# Side-chain replacements in a minibinder against elongation factor P-like protein

The target was the elongation factor P-like protein of Escherichia coli.

Target sequence: MPRANEIKKGMVLNYNGKLLLVKDIDIQSPTARGAATLYKMRFSDVRTGLKVEERFKGDDIVDTVTLTRRYVDFSYVDGNEYVFMDKEDYTPYTFTKDQIEEELLFMPEGGMPDMQVLTWDGQLLALELPQTVDLEIVETAPGIKGASASARNKPATLSTGLVIQVPEYLSPGEKIRIHIEERRYMGRAD

Starting minibinder sequence: SEIKRLLRAELRALVAEIEFLRALAREIGRGSEDERNARRIIKQEIKTTYKQFEAVVEMLNAQ

Backbone model:
């Protein structure tokens, strides 16, 4: 098992019963004689997405893990269970609605390309979405005729229930491209 | 509806069949010609089962 001074951004730790993805490491070199170098690590919990922060001494032993990523397609929902199938070997992966509630705000009915599942030691951990998705606006204020080209925005509700800010000239029925992580309008989809 | 329930039950059975075939393949070694042939046969059965699975998903979505 590696020491904390060997940890790099992108590694995953098994720490206090959680799987933690290293997002950032801030190294505080001591100025006082006898003080230990501290490694302040910021993590994202792989299962929940919640932020975690911990401090380590360089010689602290940490448990690292290697996650497996597999491309999947959504297949069907059965009650509260969402079934995905591995694109290459057809392994079935099932999430409960609660496990993927945020991802479902971006997933069109029938699914989307380039979805992945994360696994570790045979355990299903999370669903990862690609960078962008195209979704239809189902509710927003009418487009403004003769409107200025100003950068004014308005809320729009999309087919999945997601609410984001869009330009005032857009109308219900338009399909738009969205940056998933940033929840940001990117342009009209064609 | 009863049709949707029957289709979902079939899907659960097909998923279980795929899981079974995959488990069977994991138990087979990779050295001998017989073992390679058995794995190939199992992979083909998985593909056939998956085609059935896709057809049932399409039927469910048409409901």
């Amino acid at each position: 098992m590696p020491r904390a001074n060997e940890i790099k951004k992108g590694m995953v730790l098994n720490y206090n019963g959680k799987l933690l993805l290293v997002k950032d490491i801030d190294i505080q070199s001591p100025t006082a004689r006898g003080a230990a170098t501290l490694y302040k690590m910021r993590f994202s919990d792989v299962r929940t997405g919640l932020k975690v922060e911990e401090r380590f001494k360089g010689d602290d032993i940490v448990d690292t893990v290697t996650l497996t990523r597999r491309y999947v397609d959504f297949s069907y929902v059965d009650g509260n269970e969402y079934v995905f199938m591995d694109k290459e070997d057809y392994t079935p992966y099932t999430f409960t609605k609660d496990q993927i509630e945020e991802e479902l705000l971006f997933m069109p009915e029938g699914g989307m390309p380039d979805m992945q599942v994360l696994t570790w030691d045979g355990q299903l951990l999370a669903l990862e979405l690609p960078q962008t998705v195209d979704l239809e606006i189902v509710e927003t204020a009418p487009g403004i005729k003769g409107a200025s080209a100003s950068a004014r925005n308005k809320p729009a509700t999309l087919s999945t229930g997601l609410v984001i800010q869009v330009p005032e000239y857009l109308s219900p029925g338009e399909k738009i491209r969205i940056h998933i992580e940033e929840r940001r309008y990117m342009g009209r989809a064609d | 509806s009863e049709i949707k329930r029957l289709l979902r039950a079939e899907l659960r059975a097909l998923v279980a069949e795929i899981e079974f075939l995959r488990a069977l393949a994991r138990e087979i070694g990779r050295g001998s010609e017989d073992e390679r042939n058995a794995r190939r046969i199992i992979k083909q059965e998985i593909k056939t089962t998956y085609k059935q699975f896709e057809a049932v998903v399409e039927m469910l979505n048409a409901q």

All structures and outcomes here came from computational prediction, and none was measured in an experiment.

## 1. Valine 15 to tryptophan, tyrosine 50 to valine

Changing the binder's valine 15 to tryptophan and tyrosine 50 to valine decreased predicted affinity sharply. Val15, in helix 1, had rested on target Pro92, and Tyr50, in helix 2, on target Met85 and Tyr90. The mutant could not be placed reliably on the target. Crowding at one position or lost aromatic surface at the other may have been responsible. The starting sequence remained the working design.

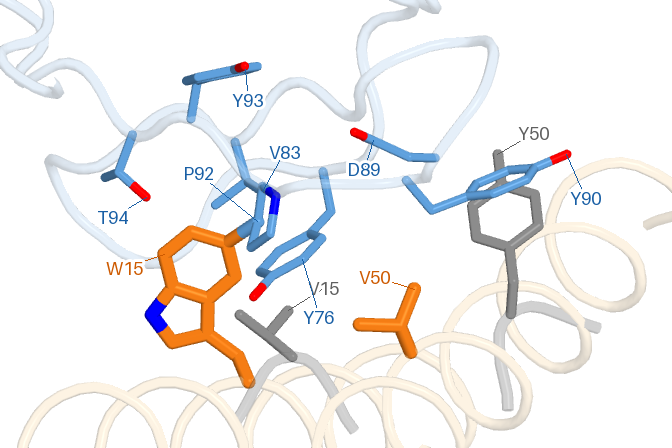
Valine 15 to tryptophan and tyrosine 50 to valine, with old side chains gray, new ones orange, and target residues including Tyr76, Tyr90 and Pro92 blue. Here and below, any dashes link polar atoms that lie close in one sampled model; the text counts only contacts that most of the models share.

## 2. Arginine 22 to asparagine, tyrosine 50 to methionine

With arginine 22 changed to asparagine and tyrosine 50 to methionine, predicted affinity decreased. Arg22, in helix 1, had formed a salt bridge with target Asp89 and hydrogen bonds to its backbone and to target Thr91. The short, neutral asparagine only grazed that patch, whereas Met50 still lay against target Met85 and Tyr90. The lost polar contacts offered a plausible explanation, although the replacements were not separated.

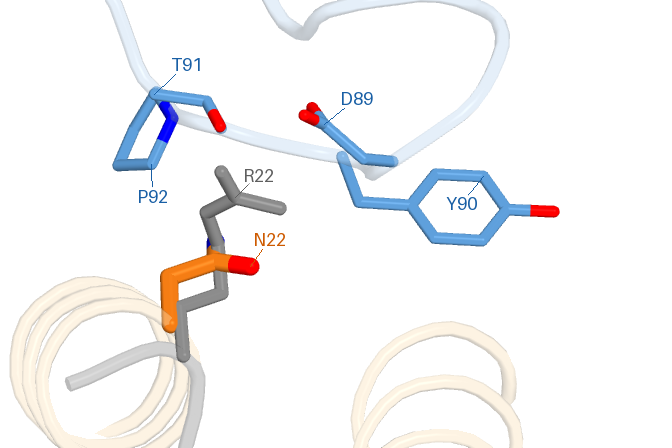
Arginine 22 to asparagine, beside target Asp89, Tyr90, Thr91 and Pro92.

## 3. Isoleucine 46 to valine

Shortening isoleucine 46 to valine left predicted affinity essentially unchanged. Either side chain reached target Tyr90 from helix 2, and binder Ile18 picked up a contact with target Pro92. The extra carbon of isoleucine appeared dispensable, but removing it brought no advantage, so Ile46 stayed.

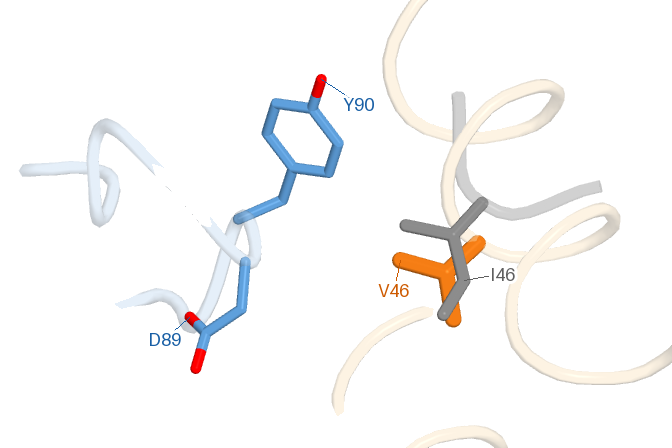
Isoleucine 46 to valine, with target Asp89 and Tyr90.

## 4. Glutamate 19 to arginine, tyrosine 50 to phenylalanine

This mutant combined glutamate 19 to arginine with tyrosine 50 to phenylalanine, and predicted affinity increased. Arg19 lay against target Pro92 from helix 1, as the glutamate had. Phe50 kept the contacts with target Met85 and Tyr90, showing that this packing did not require a hydroxyl.

The unchanged partners did not explain the gain. A less polar ring may have suited the methionine and tyrosine surface, or a positive charge may have suited a site flanked by aspartates. Both replacements entered the working design.

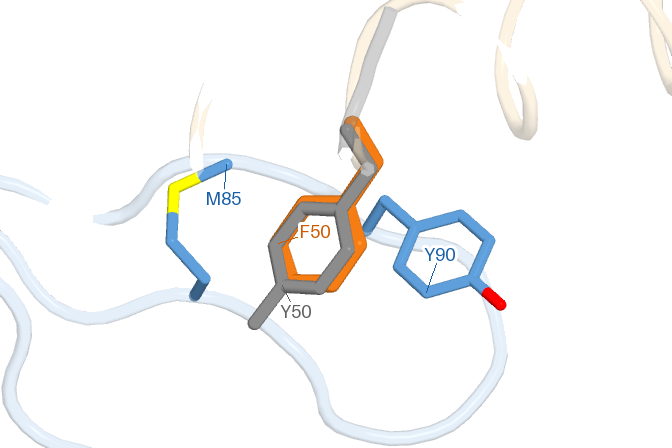
Tyrosine 50 to phenylalanine, with target Met85 and Tyr90.

## 5. Arginine 22 to glutamine, phenylalanine 53 to isoleucine

Arginine 22 to glutamine, together with phenylalanine 53 to isoleucine, produced a large decrease in predicted affinity. Arg22 had bonded to target Asp89 and Thr91, while Phe53, in helix 2, had covered target Ser75, Tyr76 and Met85. No dependable binding arrangement emerged for the mutant. Removing a charge and a broad ring at once may have weakened the hold of both helices.

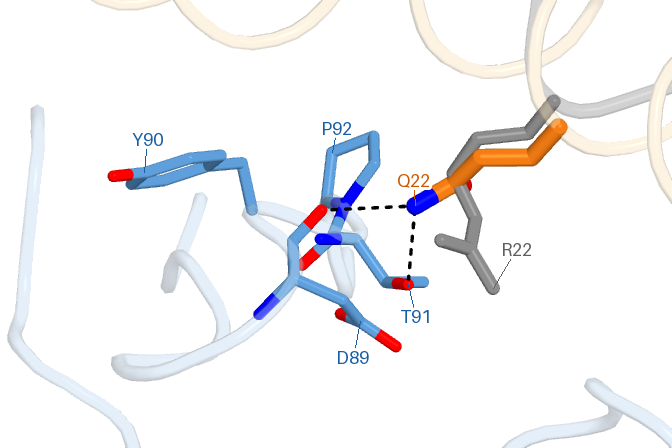
Arginine 22 to glutamine, with the target stretch from Asp89 to Pro92.

## 6. Arginine 19 to lysine, arginine 22 to asparagine

When arginine 19 went to lysine and arginine 22 to asparagine, predicted affinity decreased. Lys19 still touched target Pro92. Asn22 preserved hydrogen bonds to target Thr91 and the Asp89 backbone, but lost the salt bridge and the packing. Binder Arg8 also lost a hydrogen bond to the backbone of target Val77, and binder Lys47 left target Tyr90. Hydrogen bonding alone seemed a poor substitute for the charge and reach of Arg22, though Lys19 could have contributed.

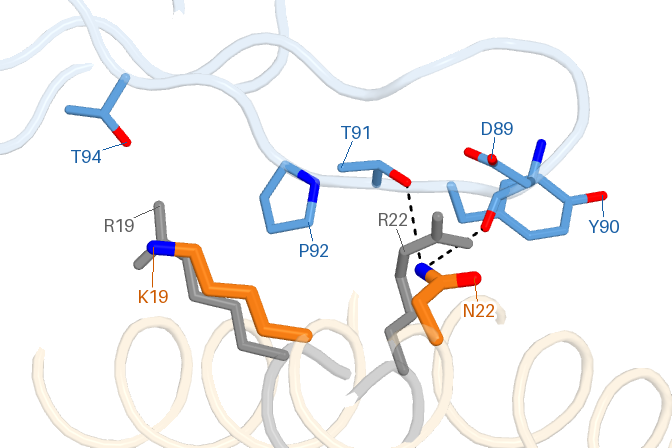
Arginine 22 to asparagine and arginine 19 to lysine, with target residues including Asp89, Thr91, Pro92 and Thr94.

## 7. Arginine 12 to tyrosine

The single replacement of arginine 12 to tyrosine greatly decreased predicted affinity. Arg12 had linked helix 1 to target Asp78 through a salt bridge, and the mutant's position on the target became uncertain. A neutral, bulky ring cannot pair with a carboxylate as arginine does, which suggested that this charge pair helped anchor the binder.

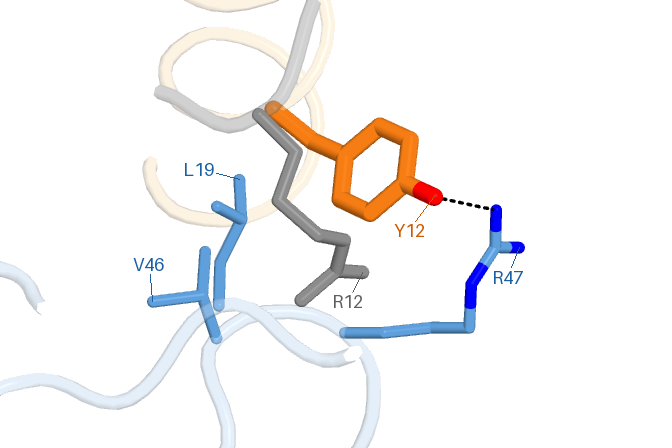
Arginine 12 to tyrosine, with the old binder superimposed on the new pose and target Leu19, Val46 and Arg47 drawn.

## 8. Leucine 11 to alanine

Trimming leucine 11 to alanine made no appreciable difference to predicted affinity. Ala11 still met target Tyr76 from helix 1, and binder Val57 now touched that ring too. Binder Arg12 gained packing against target Asp78, while Arg8 lost its contacts with target Val77 and Asp78, and Arg22 its bond to the target Asp89 backbone. The new contacts and alanine's preference for helices may have offset the losses. Leu11 was retained.

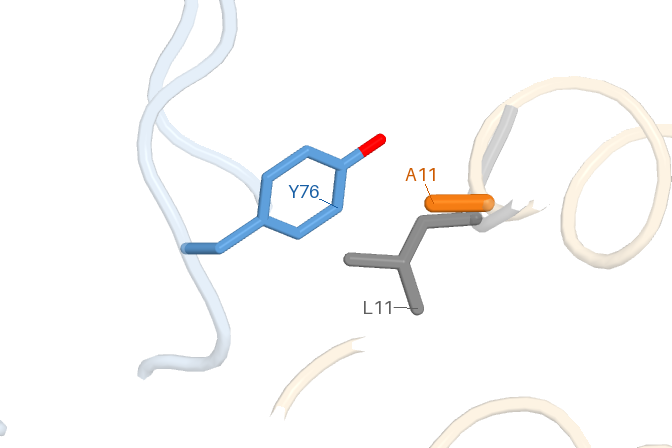
Leucine 11 to alanine, next to target Tyr76.

## 9. Leucine 11 to serine, arginine 19 to tyrosine

Pairing leucine 11 to serine with arginine 19 to tyrosine decreased predicted affinity steeply. The old side chains had touched target Tyr76 and Pro92, respectively, and the new complex was too uncertain to assign contacts. Since alanine had been tolerated at position 11, small size alone was an unlikely cause. Serine's polarity, its weaker helix preference and tyrosine's bulk all remained candidates.

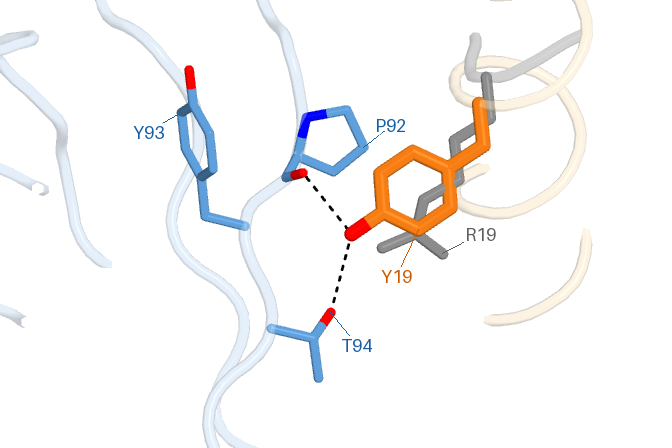
Arginine 19 to tyrosine, with target Pro92, Tyr93 and Thr94.

## 10. Phenylalanine 50 to serine

After phenylalanine 50 was changed to serine, predicted affinity decreased by a wide margin. The ring had lain across target Met85 and Tyr90, and without it the binder found no convincing placement. A small polar side chain probably could not cover this hydrophobic patch.

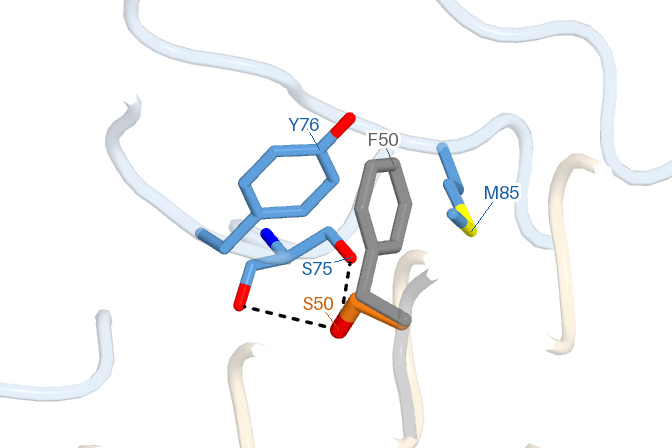
Phenylalanine 50 to serine, with the old binder overlaid on the new pose and target Ser75, Tyr76 and Met85 drawn.

## 11. Arginine 5 to glutamate, isoleucine 28 to valine

Arginine 5 to glutamate and isoleucine 28 to valine together increased predicted affinity. Neither position 5, in helix 1, nor position 28, in the loop, made a persistent contact with the target before or after, so contacts did not explain the result. An indirect effect on the binder's fold or charge balance was possible. Both replacements were carried into the working design.

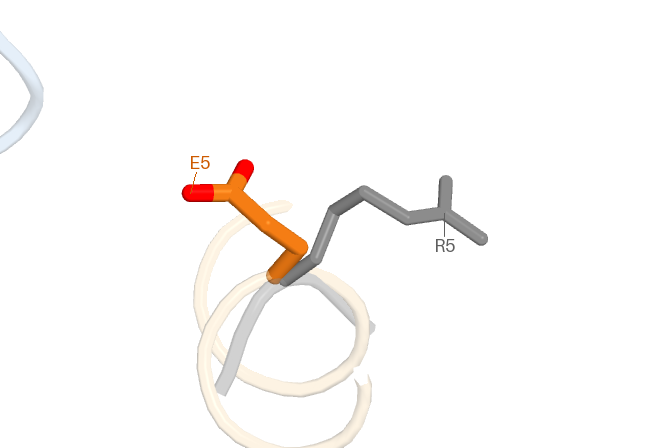
Arginine 5 to glutamate, with no target residue near enough to be drawn.

## 12. Arginine 12 to tyrosine

Repeated on the updated working design, arginine 12 to tyrosine again caused a large decrease in predicted affinity. It removed the partner of target Asp78 in the salt bridge and left no trustworthy model of the complex. Binder Glu5 and Val28 evidently did not make up for that loss.

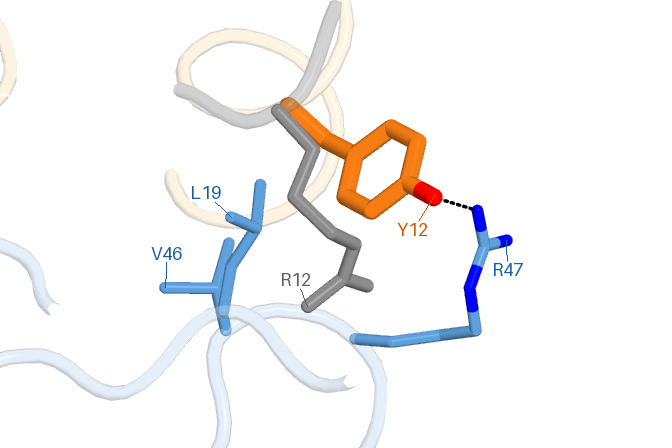
Arginine 12 to tyrosine, showing the old binder laid over the new pose near target Leu19, Val46 and Arg47.

## 13. Leucine 11 to isoleucine

Switching leucine 11 to isoleucine decreased predicted affinity sharply. Ile11 still touched target Tyr76, but binder Arg8 no longer lay against target Asp78. Further along the helix, Arg22 lost its packing against target Thr91 and its hydrogen bond to the Asp89 backbone. Unlike leucine and alanine, isoleucine branches right beside the main chain, which may have disturbed how helix 1 sat on the target.

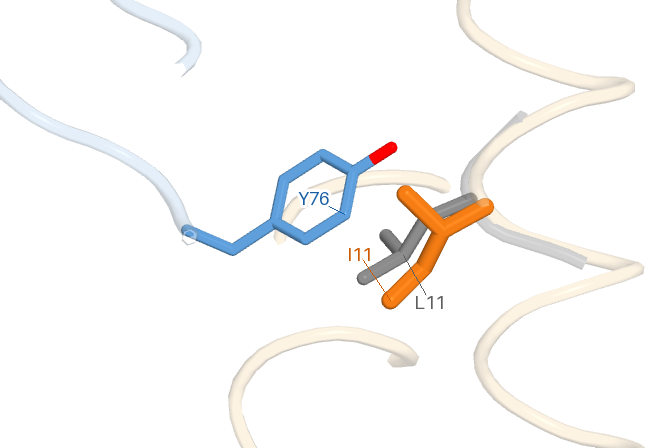
Leucine 11 to isoleucine, beside target Tyr76.

## 14. Phenylalanine 53 to isoleucine

On its own, phenylalanine 53 to isoleucine decreased predicted affinity greatly. Where the ring had covered target Ser75, Tyr76 and Met85, isoleucine only brushed Ser75 and Met85. Binder Val15 and Val57 gained contact with target Tyr76 as Leu60 lost it, and Arg22 gave up part of its hold on target Asp89 and Thr91. Hydrophobic character alone seemed insufficient here without the reach of a flat ring.

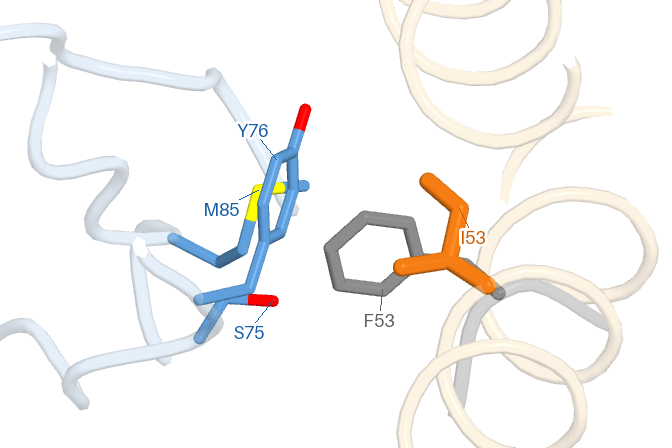
Phenylalanine 53 to isoleucine, with target Ser75, Tyr76 and Met85.

## 15. Leucine 11 to isoleucine, arginine 26 to alanine

The mutant carrying leucine 11 to isoleucine and arginine 26 to alanine showed a large decrease in predicted affinity. Position 26, in helix 1, had no lasting target contact in either form. Ile11 stayed on target Tyr76, but binder Arg8 and Arg22 suffered the same losses as in mutant 13. New packing of Arg8 against target Tyr76 and Arg12 against target Asp78 did not compensate. Isoleucine was the likely cause, given its effect alone.

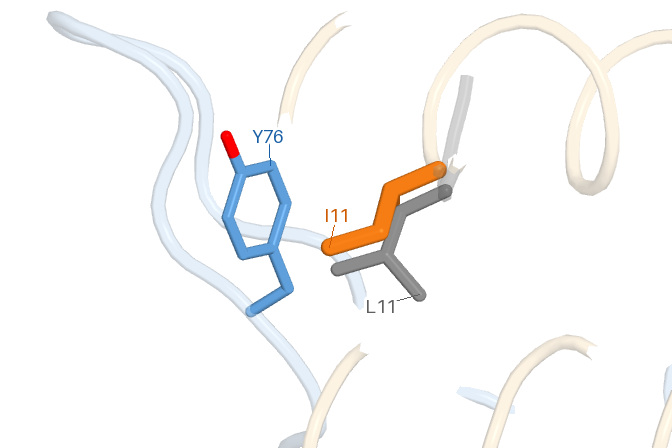
Leucine 11 to isoleucine, with the ring of target Tyr76.

## 16. Valine 15 to leucine

Extending valine 15 to leucine increased predicted affinity slightly. Valine had touched only target Pro92, whereas leucine also reached target Tyr76, Val83 and Met85. The longer aliphatic side chain appeared to fill more of the hydrophobic space between helix 1 and the target's strands. Leu15 joined the working design.

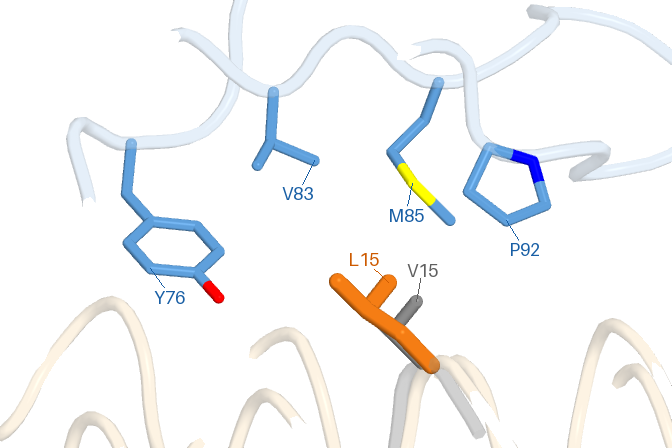
Valine 15 to leucine, among target Tyr76, Val83, Met85 and Pro92.

## 17. Phenylalanine 53 to tyrosine

With phenylalanine 53 changed to tyrosine, predicted affinity decreased. The ring still covered target Ser75, Tyr76 and Met85, and Tyr53 added a hydrogen bond to Ser75. Binder Arg8 also bonded to the backbone of target Val77. These gains did not account for the outcome, though partly burying a hydroxyl may have cost more in lost hydration than the new bond returned.

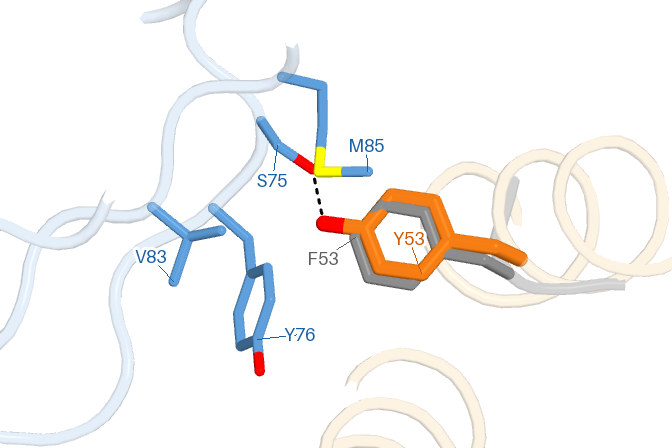
Phenylalanine 53 to tyrosine, with target Ser75, Tyr76, Val83 and Met85.

## 18. Isoleucine 18 to phenylalanine, leucine 60 to tyrosine

Combining isoleucine 18 to phenylalanine with leucine 60 to tyrosine decreased predicted affinity. In helix 1, Phe18 pressed against target Met85, Tyr90 and Pro92, which isoleucine had only skimmed. In helix 2, Tyr60 kept the contact with target Tyr76 and added a hydrogen bond to the Val77 backbone. However, binder Leu15 lost target Tyr76 and Met85, and binder Lys47 lost target Tyr90. One or both rings may have displaced existing packing.

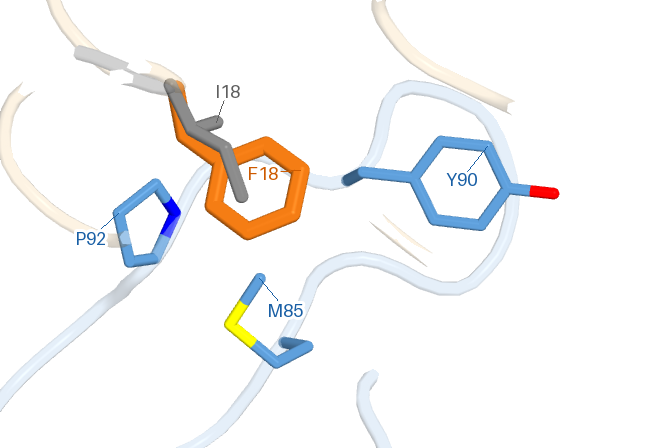
Isoleucine 18 to phenylalanine, with target Met85, Tyr90 and Pro92.

## 19. Arginine 12 to histidine

Arginine 12 to histidine brought a steep decrease in predicted affinity. The salt bridge to target Asp78 gave way to a hydrogen bond, and binder Leu60 lost contact with target Tyr76. Binder Arg8 formed its own salt bridge to Asp78 without rescuing the mutant. Histidine is shorter than arginine and mostly neutral, so this result, like those for tyrosine, pointed to a need for a long, positive side chain at position 12.

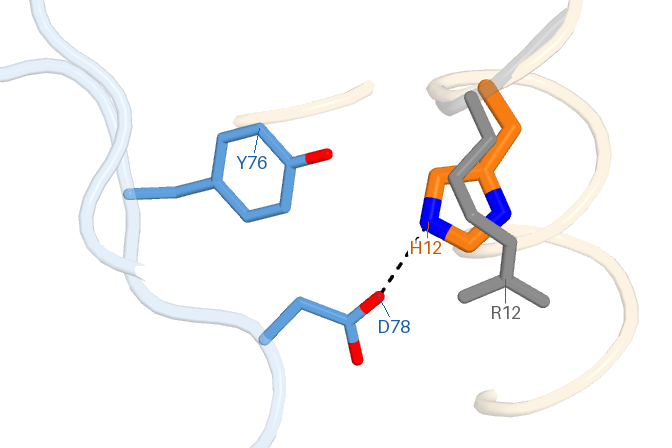
Arginine 12 to histidine, with target Tyr76 and Asp78.

## The final design

The best design was mutant 16, which carried arginine 5 to glutamate, valine 15 to leucine, glutamate 19 to arginine, isoleucine 28 to valine and tyrosine 50 to phenylalanine. Its predicted affinity was far higher than that of the starting design, and its interface was modelled with confidence.

Final minibinder sequence: SEIKELLRAELRALLAEIRFLRALAREVGRGSEDERNARRIIKQEIKTTFKQFEAVVEMLNAQ

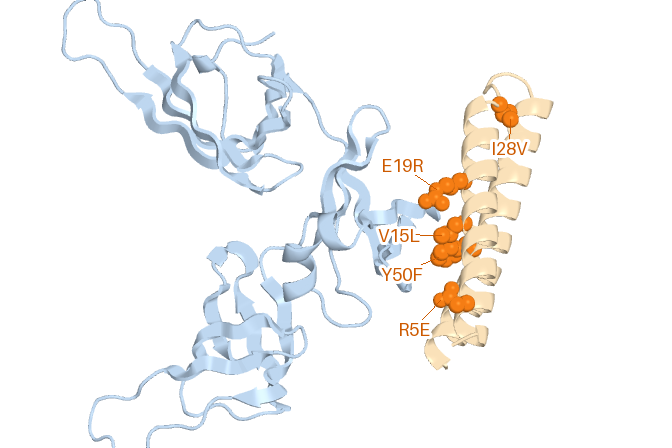
The whole final complex, with the target pale blue, the binder pale orange and the side chains that differ from the start as orange spheres.

## What this target wants from a binder

The predictions favored hydrophobic packing across the target's strands, with an arginine paired to an aspartate on either side. Binder Arg12 bridged to target Asp78, and both tyrosine and histidine were very costly there. Binder Arg22 engaged target Asp89 and Thr91. Mutants with an amide at that position all lost predicted affinity, although each carried a second replacement.

Between these charges, the predictions favored phenylalanine at binder position 50, over target Met85 and Tyr90, and at 53, over target Ser75, Tyr76 and Met85. Leucine at 15 gave a small advantage over valine. Around them, binder Leu11, Val57 and Leu60 met target Tyr76, and Ile46 and Lys47 met target Tyr90. Alanine at 11 and valine at 46 were tolerated. Binder Arg19 touched target Pro92 and bonded to Thr94, but its benefit was never separated from that of Phe50. Binder Glu5 and Val28 helped as a pair without steady target contact.

The predictions argued against serine at binder position 50, isoleucine or tyrosine at 53, isoleucine at 11, and aromatic rings added at 18 and 60 together. Extra hydrogen bonds or bulk did not reliably raise predicted affinity, and the favored designs all kept both salt bridges and both phenylalanines.